The target is a lipocalin-like domain-containing protein from Bacteroidia, and the sequence used here may be a single domain of it. Its site lies mostly across β-strands, with an adjoining loop, and presents hydrophobic side chains and glycines among polar residues.

Target sequence: MKSLTGRWTFNEDFGFGKDEGFAEFTQIGEALTGVVVYTERIDDETPFRVQQDVEGSFDGVTFKVTGTKVELLDVEKEFEYHLDTWEGILNANNQIVGHSYDDHDCFGVFVMEPIES

Starting design, an 83-residue minibinder: VIRLRPLSPDDFRRATPEEIREAGRFFVEALRRGEAVYARVEVDGRRFQGFVLADPDDPSRVLALLLDDDGLYPLTGVIERID

In silico complex, binder last:
């Protein structure tokens, strides 16, 4: 089974905005923990920084992680940011490709690619 | 690179949020089943990445969900060439 431990680029599009940044995972068995860190750009708004701590699983084919904690950086005004779930597949090109959703009907498509060390 | 020609160029537009929900789930499931690929795609000289799978209702054409710097674009098309 391929291990997802390491750093990954992160790009996501949810229709009215985009996320760009990175993810970092630690895999033990099928369990994943880590963080997704990105700049979120929504049309006509000032970009802001998001960090979500995540946990989930990878069974060699299917990837799924869910946010457990979120931190917003460089925001002037506190607002509620909903935790995301990212579900996808590790493809033959070593990309994790999938879709994302939160409990507030925000949906996206994402790609993660390994960052070589 | 998969070079696609859209069947309906006038309908080649950014997905709505509802379309993203349905298309994202559909294409990720197809990818998991080995029925779709995620590849570099070109349409009329514009470069994308995205999901491509054979249309289950018409095997002469493909269904795609393409991404570029501006957004997500669902389309039905015909493969012109694969490089």
């Amino acid at each position: 089974m391929k291990s997802l431990t390491g750093r990954w680029t992160f790009n996501e599009d949810f229709g009215f905005g985009k996320d760009e940044g990175f993810a970092e995972f630690t895999q033990i068995g099928e369990a994943l923990t880590g963080v997704v860190v990105y700049t979120e750009r929504i049309d006509d708004e000032t970009p802001f920084r998001v960090q979500q701590d995540v946990e989930g699983s990878f069974d060699g084919v299917t990837f799924k992680v869910t946010g457990t904690k979120v931190e917003l950086l460089d925001v002037e005004k506190e607002f509620e940011y909903h935790l995301d779930t990212w579900e996808g597949i590790l493809n033959a090109n070593n990309q994790i490709v999938g879709h994302s959703y939160d409990d507030h009907d925000c949906f996206g498509v994402f790609v993660m690619e390994p960052i070589e060390s | 690179v998969i070079r696609l020609r859209p069947l309906s160029p006038d309908d080649f537009r950014r997905a709505t949020p509802e379309e993203i929900r349905e298309a994202g789930r559909f294409f990720v499931e197809a990818l998991r089943r080995g029925e779709a690929v995620y590849a570099r795609v070109e349409v009329d000289g514009r470069r994308f990445q995205g999901f491509v799978l054979a249309d289950p209702d018409d095997p002469s054409r493909v269904l795609a969900l393409l991404l570029d710097d501006d957004g997500l674009y669902p389309l039905t098309g015909v493969i012109e060439r694969i490089d």

Every verdict on binding comes from a prediction of the interface, so structures and outcomes alike are computed rather than measured.

The first design changes binder Tyr38 to Asn and Asp68 to Tyr. Tyr38, on strand 3, rests against target Gln95, Val97 and Val111, while Asp68, on strand 5, makes a backbone hydrogen bond to target Lys18. The model says these mutations greatly weaken the interface. The binder can no longer be placed reliably. Removing an aromatic ring from the valines is a plausible cause, although Tyr68 may contribute.

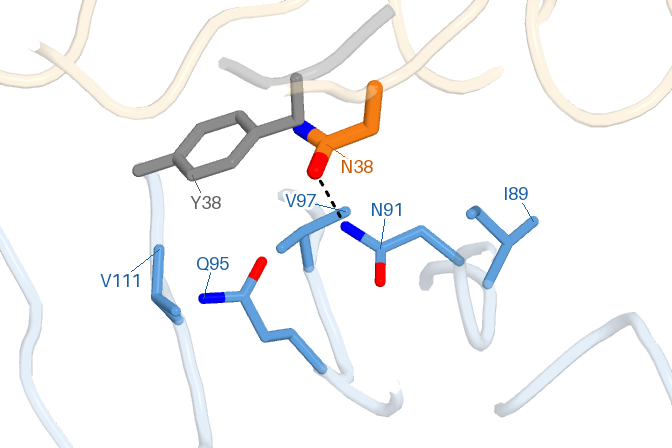
Binder Tyr38 to Asn, with the old side chain gray, the new one orange, and target residues, including Gln95, Val97 and Val111, blue. Throughout, dashed lines are the polar contacts of just the one model drawn; only those that persist from model to model count as bonds in the text.

Again from the starting design, binder Arg21 is mutated to Lys and Tyr38 to Phe. Arg21, on helix 1, lies against target Phe107. Under these mutations the predicted interface becomes stronger, making this the best design so far. Both new residues keep their predecessors' partners. Shedding the hydroxyl may suit the ring's valine neighbours, but its effect cannot be separated from the lysine's.

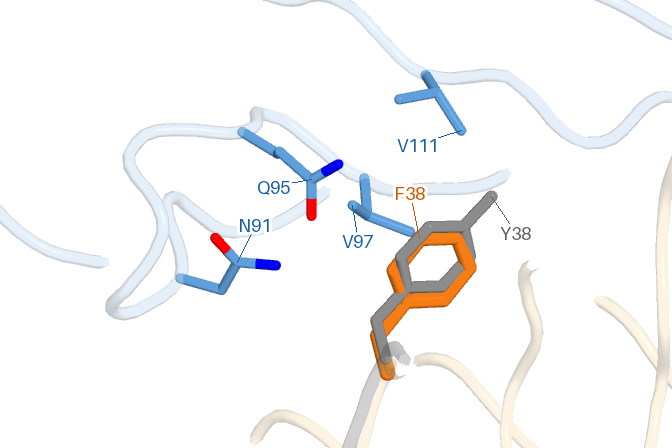
Binder Tyr38 to Phe, beside target Gln95, Val97 and Val111.

On this background, binder Lys21, which contacts target Phe107, returns to Arg, along with Ala23 to Leu on helix 1 and Pro74 to Val on strand 6. Neither Ala23 nor Pro74 has a lasting target contact. With these introduced, we see much tighter predicted binding, and all three are carried forward. Arg21 still meets target Phe107, and the other two remain outside the interface. Binder Phe51 shifts from target Val97 to Gly98, while binder Ile20 loses target Phe14 and binder Asp69 its hydrogen bond to target Lys18. These contacts do not explain the gain. Valine suits a strand better than proline, so a better-supported fold is one possibility.

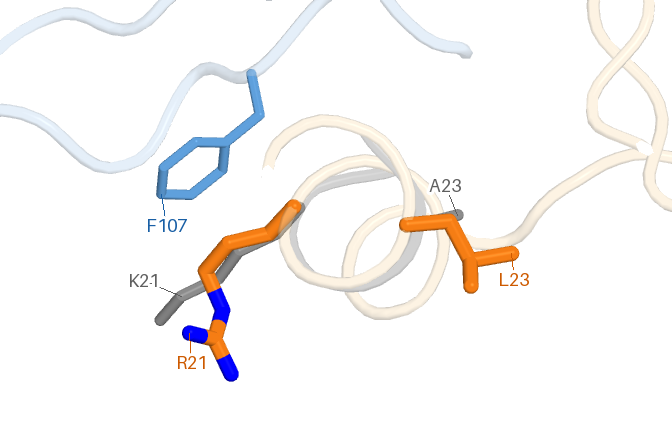
Binder Lys21 to Arg and Ala23 to Leu, with target Phe107.

The next design takes binder Phe51 to His and Leu67 to Tyr. Phe51, on strand 4, covers target Gly98 and Val109, whereas Leu67, on strand 5, has no consistent partner. With the pair in the binder, predicted affinity falls sharply. Tyr67 reaches target Asp13 and Val109, and other binder residues gain contacts, but His51 only grazes the surface. A smaller, polar ring is probably a poor cover for this nonpolar patch.

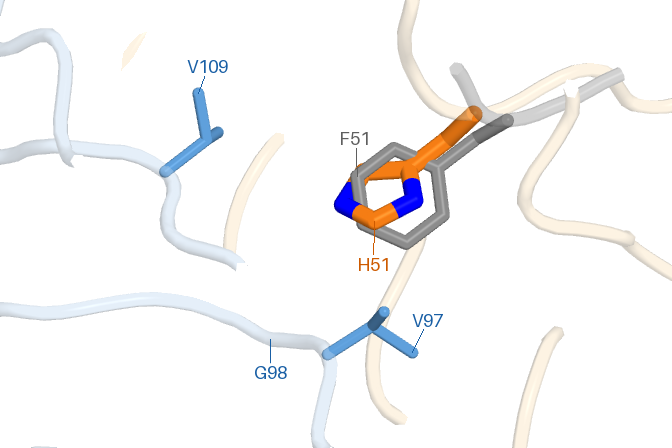
Binder Phe51 to His, near target Val97, Gly98 and Val109.

Binder Val28 to Ile is then paired with Gly71 to Asn. Val28, on helix 1, sits against target Gly88, Gly98 and His99, and Gly71, on strand 6, skims target Asp13 and Lys18. When the pair is modelled, the complex is strongly destabilized. Both positions keep their contacts, but binder Arg25 loses target His99 and binder Phe51 loses target Gly98. Glycines allow a close approach, which the larger isoleucine may obstruct; alternatively, Asn71 may strain the binder's backbone.

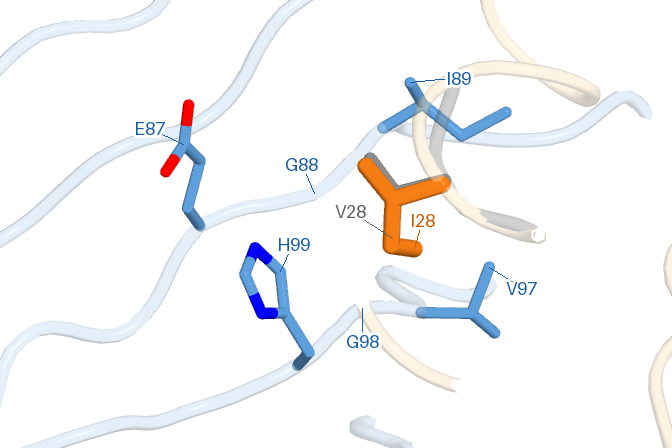
Binder Val28 to Ile, facing target Gly88, Gly98 and His99.

Another design changes binder Phe38, which contacts target Val97 and Val111, to Trp, and Pro56, a loop residue without a stable target contact, to Arg. Swapped into the best design so far, these mutations boost predicted binding, and both are kept. Trp38 spans target Val97, Val109 and Val111, and binder Leu65 and Leu67 now also meet Val109. The broader indole probably covers the valines more fully, though an indirect effect of Arg56, which finds no partner, cannot be excluded.

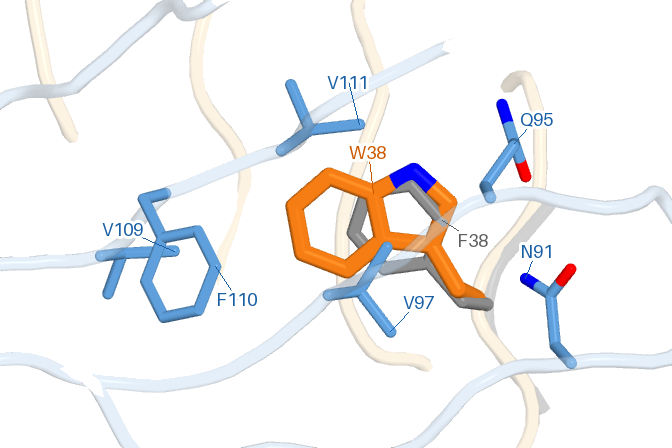
Binder Phe38 to Trp, with target Val97, Val109 and Val111.

From this new background, binder Pro17 goes to Tyr and Gln49 to Phe. Pro17, on helix 1, brushes target Phe107, and Gln49, on strand 4, brushes target Gln95 and Val111. According to the model, the interface weakens greatly. Tyr17 makes only glancing contact with target Phe14 and Phe16, Phe49 has no regular partner, and binder Leu65 loses target Val109. Neither ring appears to bury useful surface.

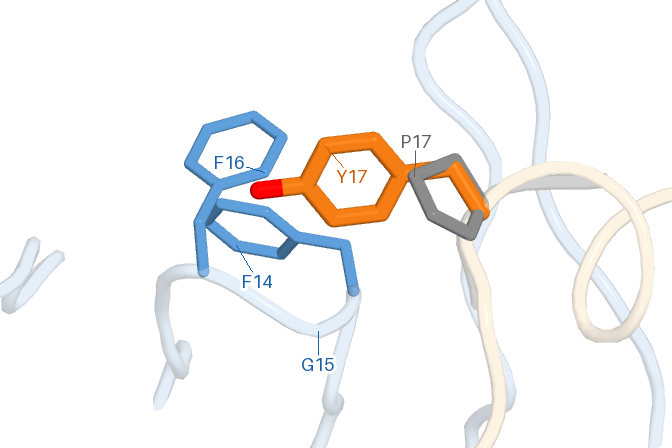
Binder Pro17 to Tyr, near target Phe14, Gly15 and Phe16.

Next come binder Leu31 to Phe and Asp69 to His. Leu31, on helix 1, leans on target Ile89, and the loop residue Asp69 lightly touches target Lys18. Under these mutations the computed interface becomes much weaker. Phe31 adds target Asn91, and His69 makes a backbone hydrogen bond to Lys18. However, binder Phe51 moves from target Gly98 and Val109 to Val97, and binder Leu67 also loses Val109. The peripheral gains may come at the expense of central packing.

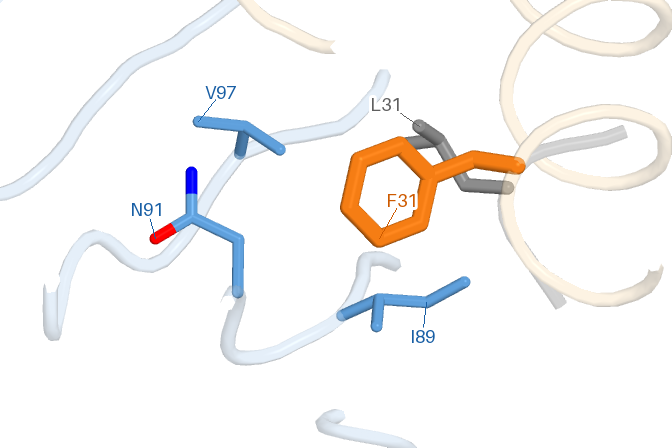
Binder Leu31 to Phe, beside target Ile89, Asn91 and Val97.

Binder Arg25 to Leu is combined with Leu65 to Ala. Arg25, on helix 1, just reaches target His99, while Leu65, on strand 5, lies against target Val109. If we introduce both, the prediction is much looser binding. Leu25 settles against His99, but Ala65 falls short of the target and binder Leu67 also leaves Val109. Thinner cover over that valine is the likely cost.

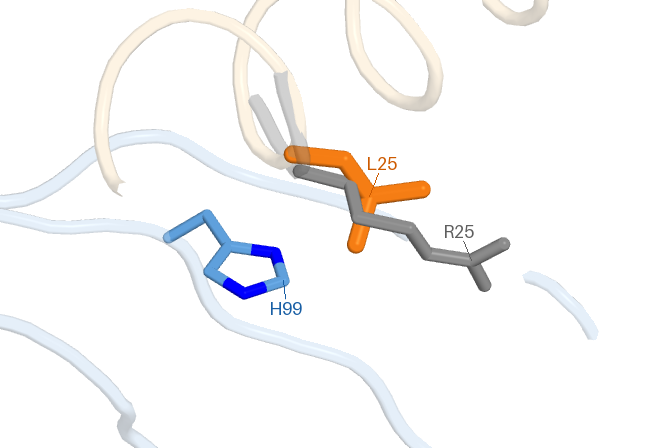
Binder Arg25 to Leu, with target His99.

A further design mutates binder Arg21 to Tyr and Leu65 to Tyr, at their respective contacts with target Phe107 and Val109. With both tyrosines in place, expected affinity drops steeply. Each keeps its partner, and Tyr21 adds target Tyr101, but binder Ile20 loses target Gly108 and binder Phe51 loses target Gly98 and Val109. The bulky rings may hold neighbouring residues off the surface.

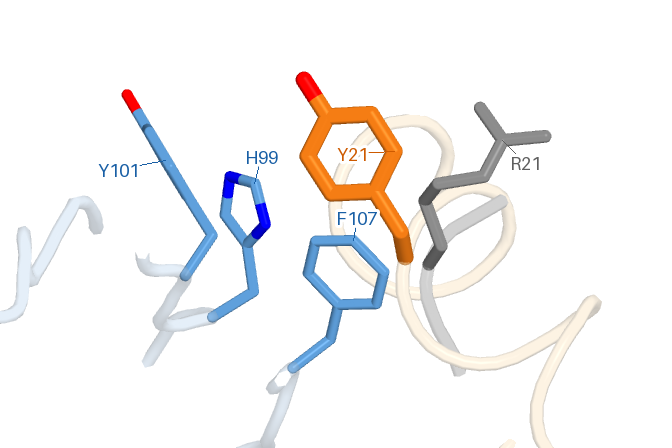
Binder Arg21 to Tyr, near target His99, Tyr101 and Phe107.

Binder Arg32 to Glu is tried with Asp68 to Ser. Arg32, on helix 1, rests on target Ile89, and Asp68 retains its backbone hydrogen bond to target Lys18. The modelled complex is essentially unaffected, and the mutations are not carried forward. Glu32 only grazes target Thr62 and Ile89, and Ser68 disengages, but binder Asp69 gains a backbone hydrogen bond to Lys18, which may compensate.

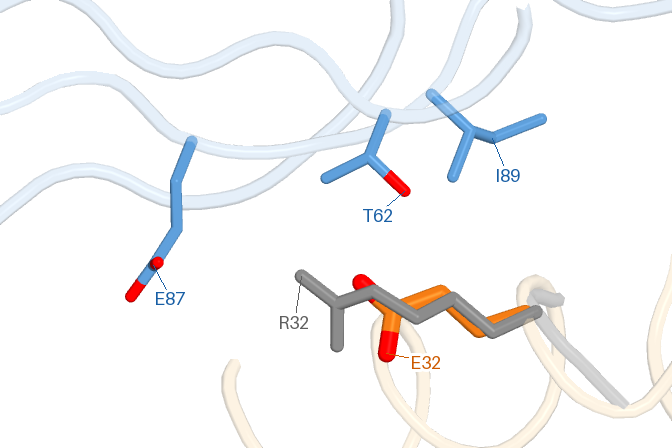
Binder Arg32 to Glu, beside target Thr62, Glu87 and Ile89.

The following design combines binder Arg14 to Val, Arg21 to Asn and Leu65 to Arg. Arg14, on strand 2, skims target Gly15, while the other two contact target Phe107 and Val109 respectively. Placed in the best design so far, the mutations severely impair predicted binding. No dependable arrangement of the complex emerges. Burying a charge against Val109 would be costly, but any of the three could contribute.

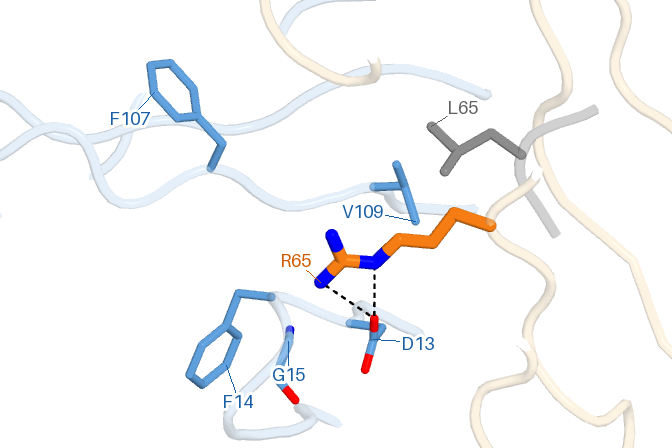
Binder Leu65 to Arg, with target Asp13, Phe107 and Val109.

Binder Arg14, at the margin of target Gly15, is next changed to Tyr, and binder Phe51, over target Gly98 and Val109, to Leu. The model reports a much weaker interface. Tyr14 makes no lasting contact, Leu51 meets target Val97 instead, and binder Leu67 and Leu72 both lose Val109, although binder Leu31 gains Val97. Taken with the histidine variant, this suggests that position 51 needs both a flat ring and nonpolar character.

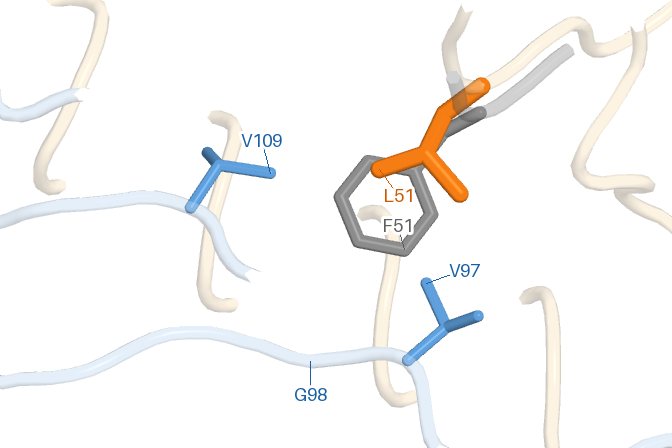
Binder Phe51 to Leu, near target Val97, Gly98 and Val109.

Binder Gln49 to Glu is paired with Leu72 to Pro. Gln49 lightly contacts target Gln95 and Val111, and Leu72, on strand 6, lies against target Asp13 and Val109. Under this pair the predicted interface becomes weaker. Glu49 hydrogen-bonds to Gln95 but sits near the like charge of target Glu113. Pro72 keeps only Asp13, and binder Leu65 also loses Val109. Repulsion and lost packing probably outweigh the new hydrogen bonds, including one from binder Arg14 to the backbone of target Gly15.

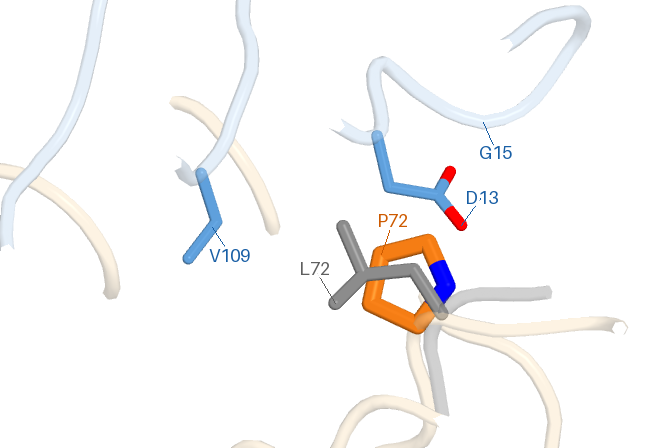
Binder Leu72 to Pro, with target Asp13, Gly15 and Val109.

Another design takes binder Arg21 to Leu, Phe51 to Ala and Leu72 to Gly. Arg21 contacts target Phe107, while Phe51 and Leu72 share target Val109. When these go into the binder, predicted affinity falls a long way. The model cannot settle on a binding position, plausibly because two substantial hydrophobic side chains are removed from the same patch.

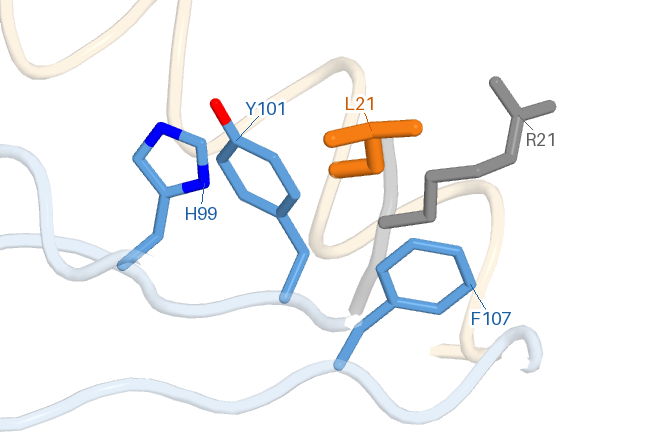
Binder Arg21 to Leu, near target His99, Tyr101 and Phe107.

Binder Trp38 to Arg is tried alongside Gly71 to Thr. Trp38 covers target Val97, Val109 and Val111, and Gly71 brushes target Asp13. When modelled, the complex is greatly destabilized, and the binder's placement is uncertain. As with asparagine at position 38, a polar side chain probably cannot replace a ring over the valines, although Thr71 may also be unfavourable.

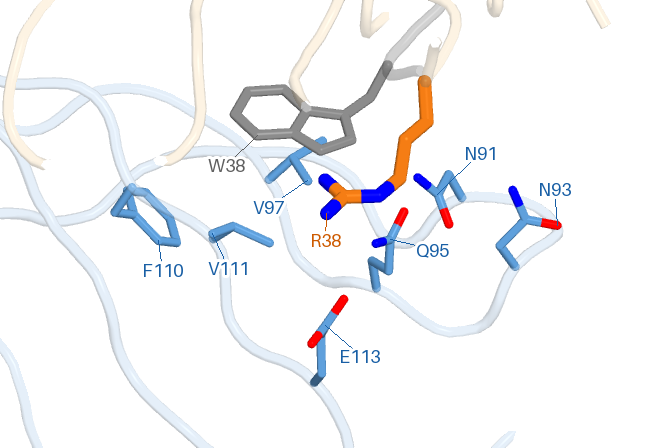
Binder Trp38 to Arg, laid onto the earlier design's pose, with target Val97, Val111 and Glu113.

The best design overall is the one that introduces Trp38 and Arg56. It differs from the start by Ala23 to Leu, Tyr38 to Trp, Pro56 to Arg and Pro74 to Val, and its confidently predicted interface ranks far above the original.

Final sequence: VIRLRPLSPDDFRRATPEEIRELGRFFVEALRRGEAVWARVEVDGRRFQGFVLADRDDPSRVLALLLDDDGLYVLTGVIERID

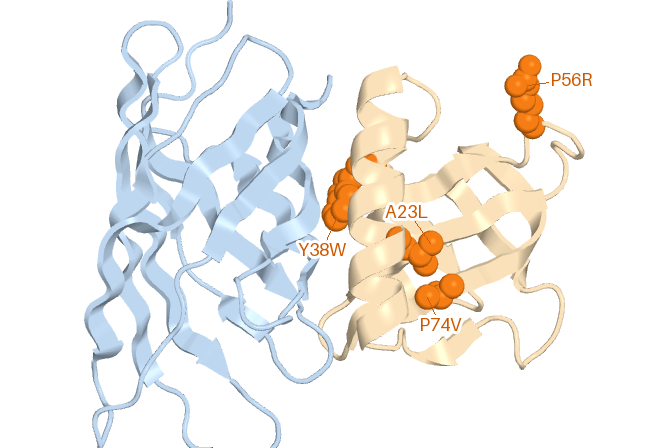
The final complex, with the target pale blue, the binder pale orange, and side chains that differ from the start as orange spheres.

The predictions favour a binder that closely covers target Val97, Val109 and Val111 with nonpolar side chains, although each positional preference is an inference from mutations made in combination. On the binder's strands, this means an aromatic residue at 38, with tryptophan in the best design, phenylalanine at 51, and leucines at 65, 67 and 72 converging on target Val109. On its helix, Ile20 and Arg21 meet target Phe107, a compact Val28 fits over target Gly88 and Gly98, and Leu31 rests on target Ile89. Binder Leu23 and Val74 accompany a large predicted gain without lasting target contact, while positions 32 and 68 appear tolerant. The predictions disfavour polar or shortened side chains over the valines, extra bulk at binder positions 28, 31 and 65, and an acid near target Glu113. Above all, they favour preserving the packing around target Gly98 and Val109 over adding contacts at the rim.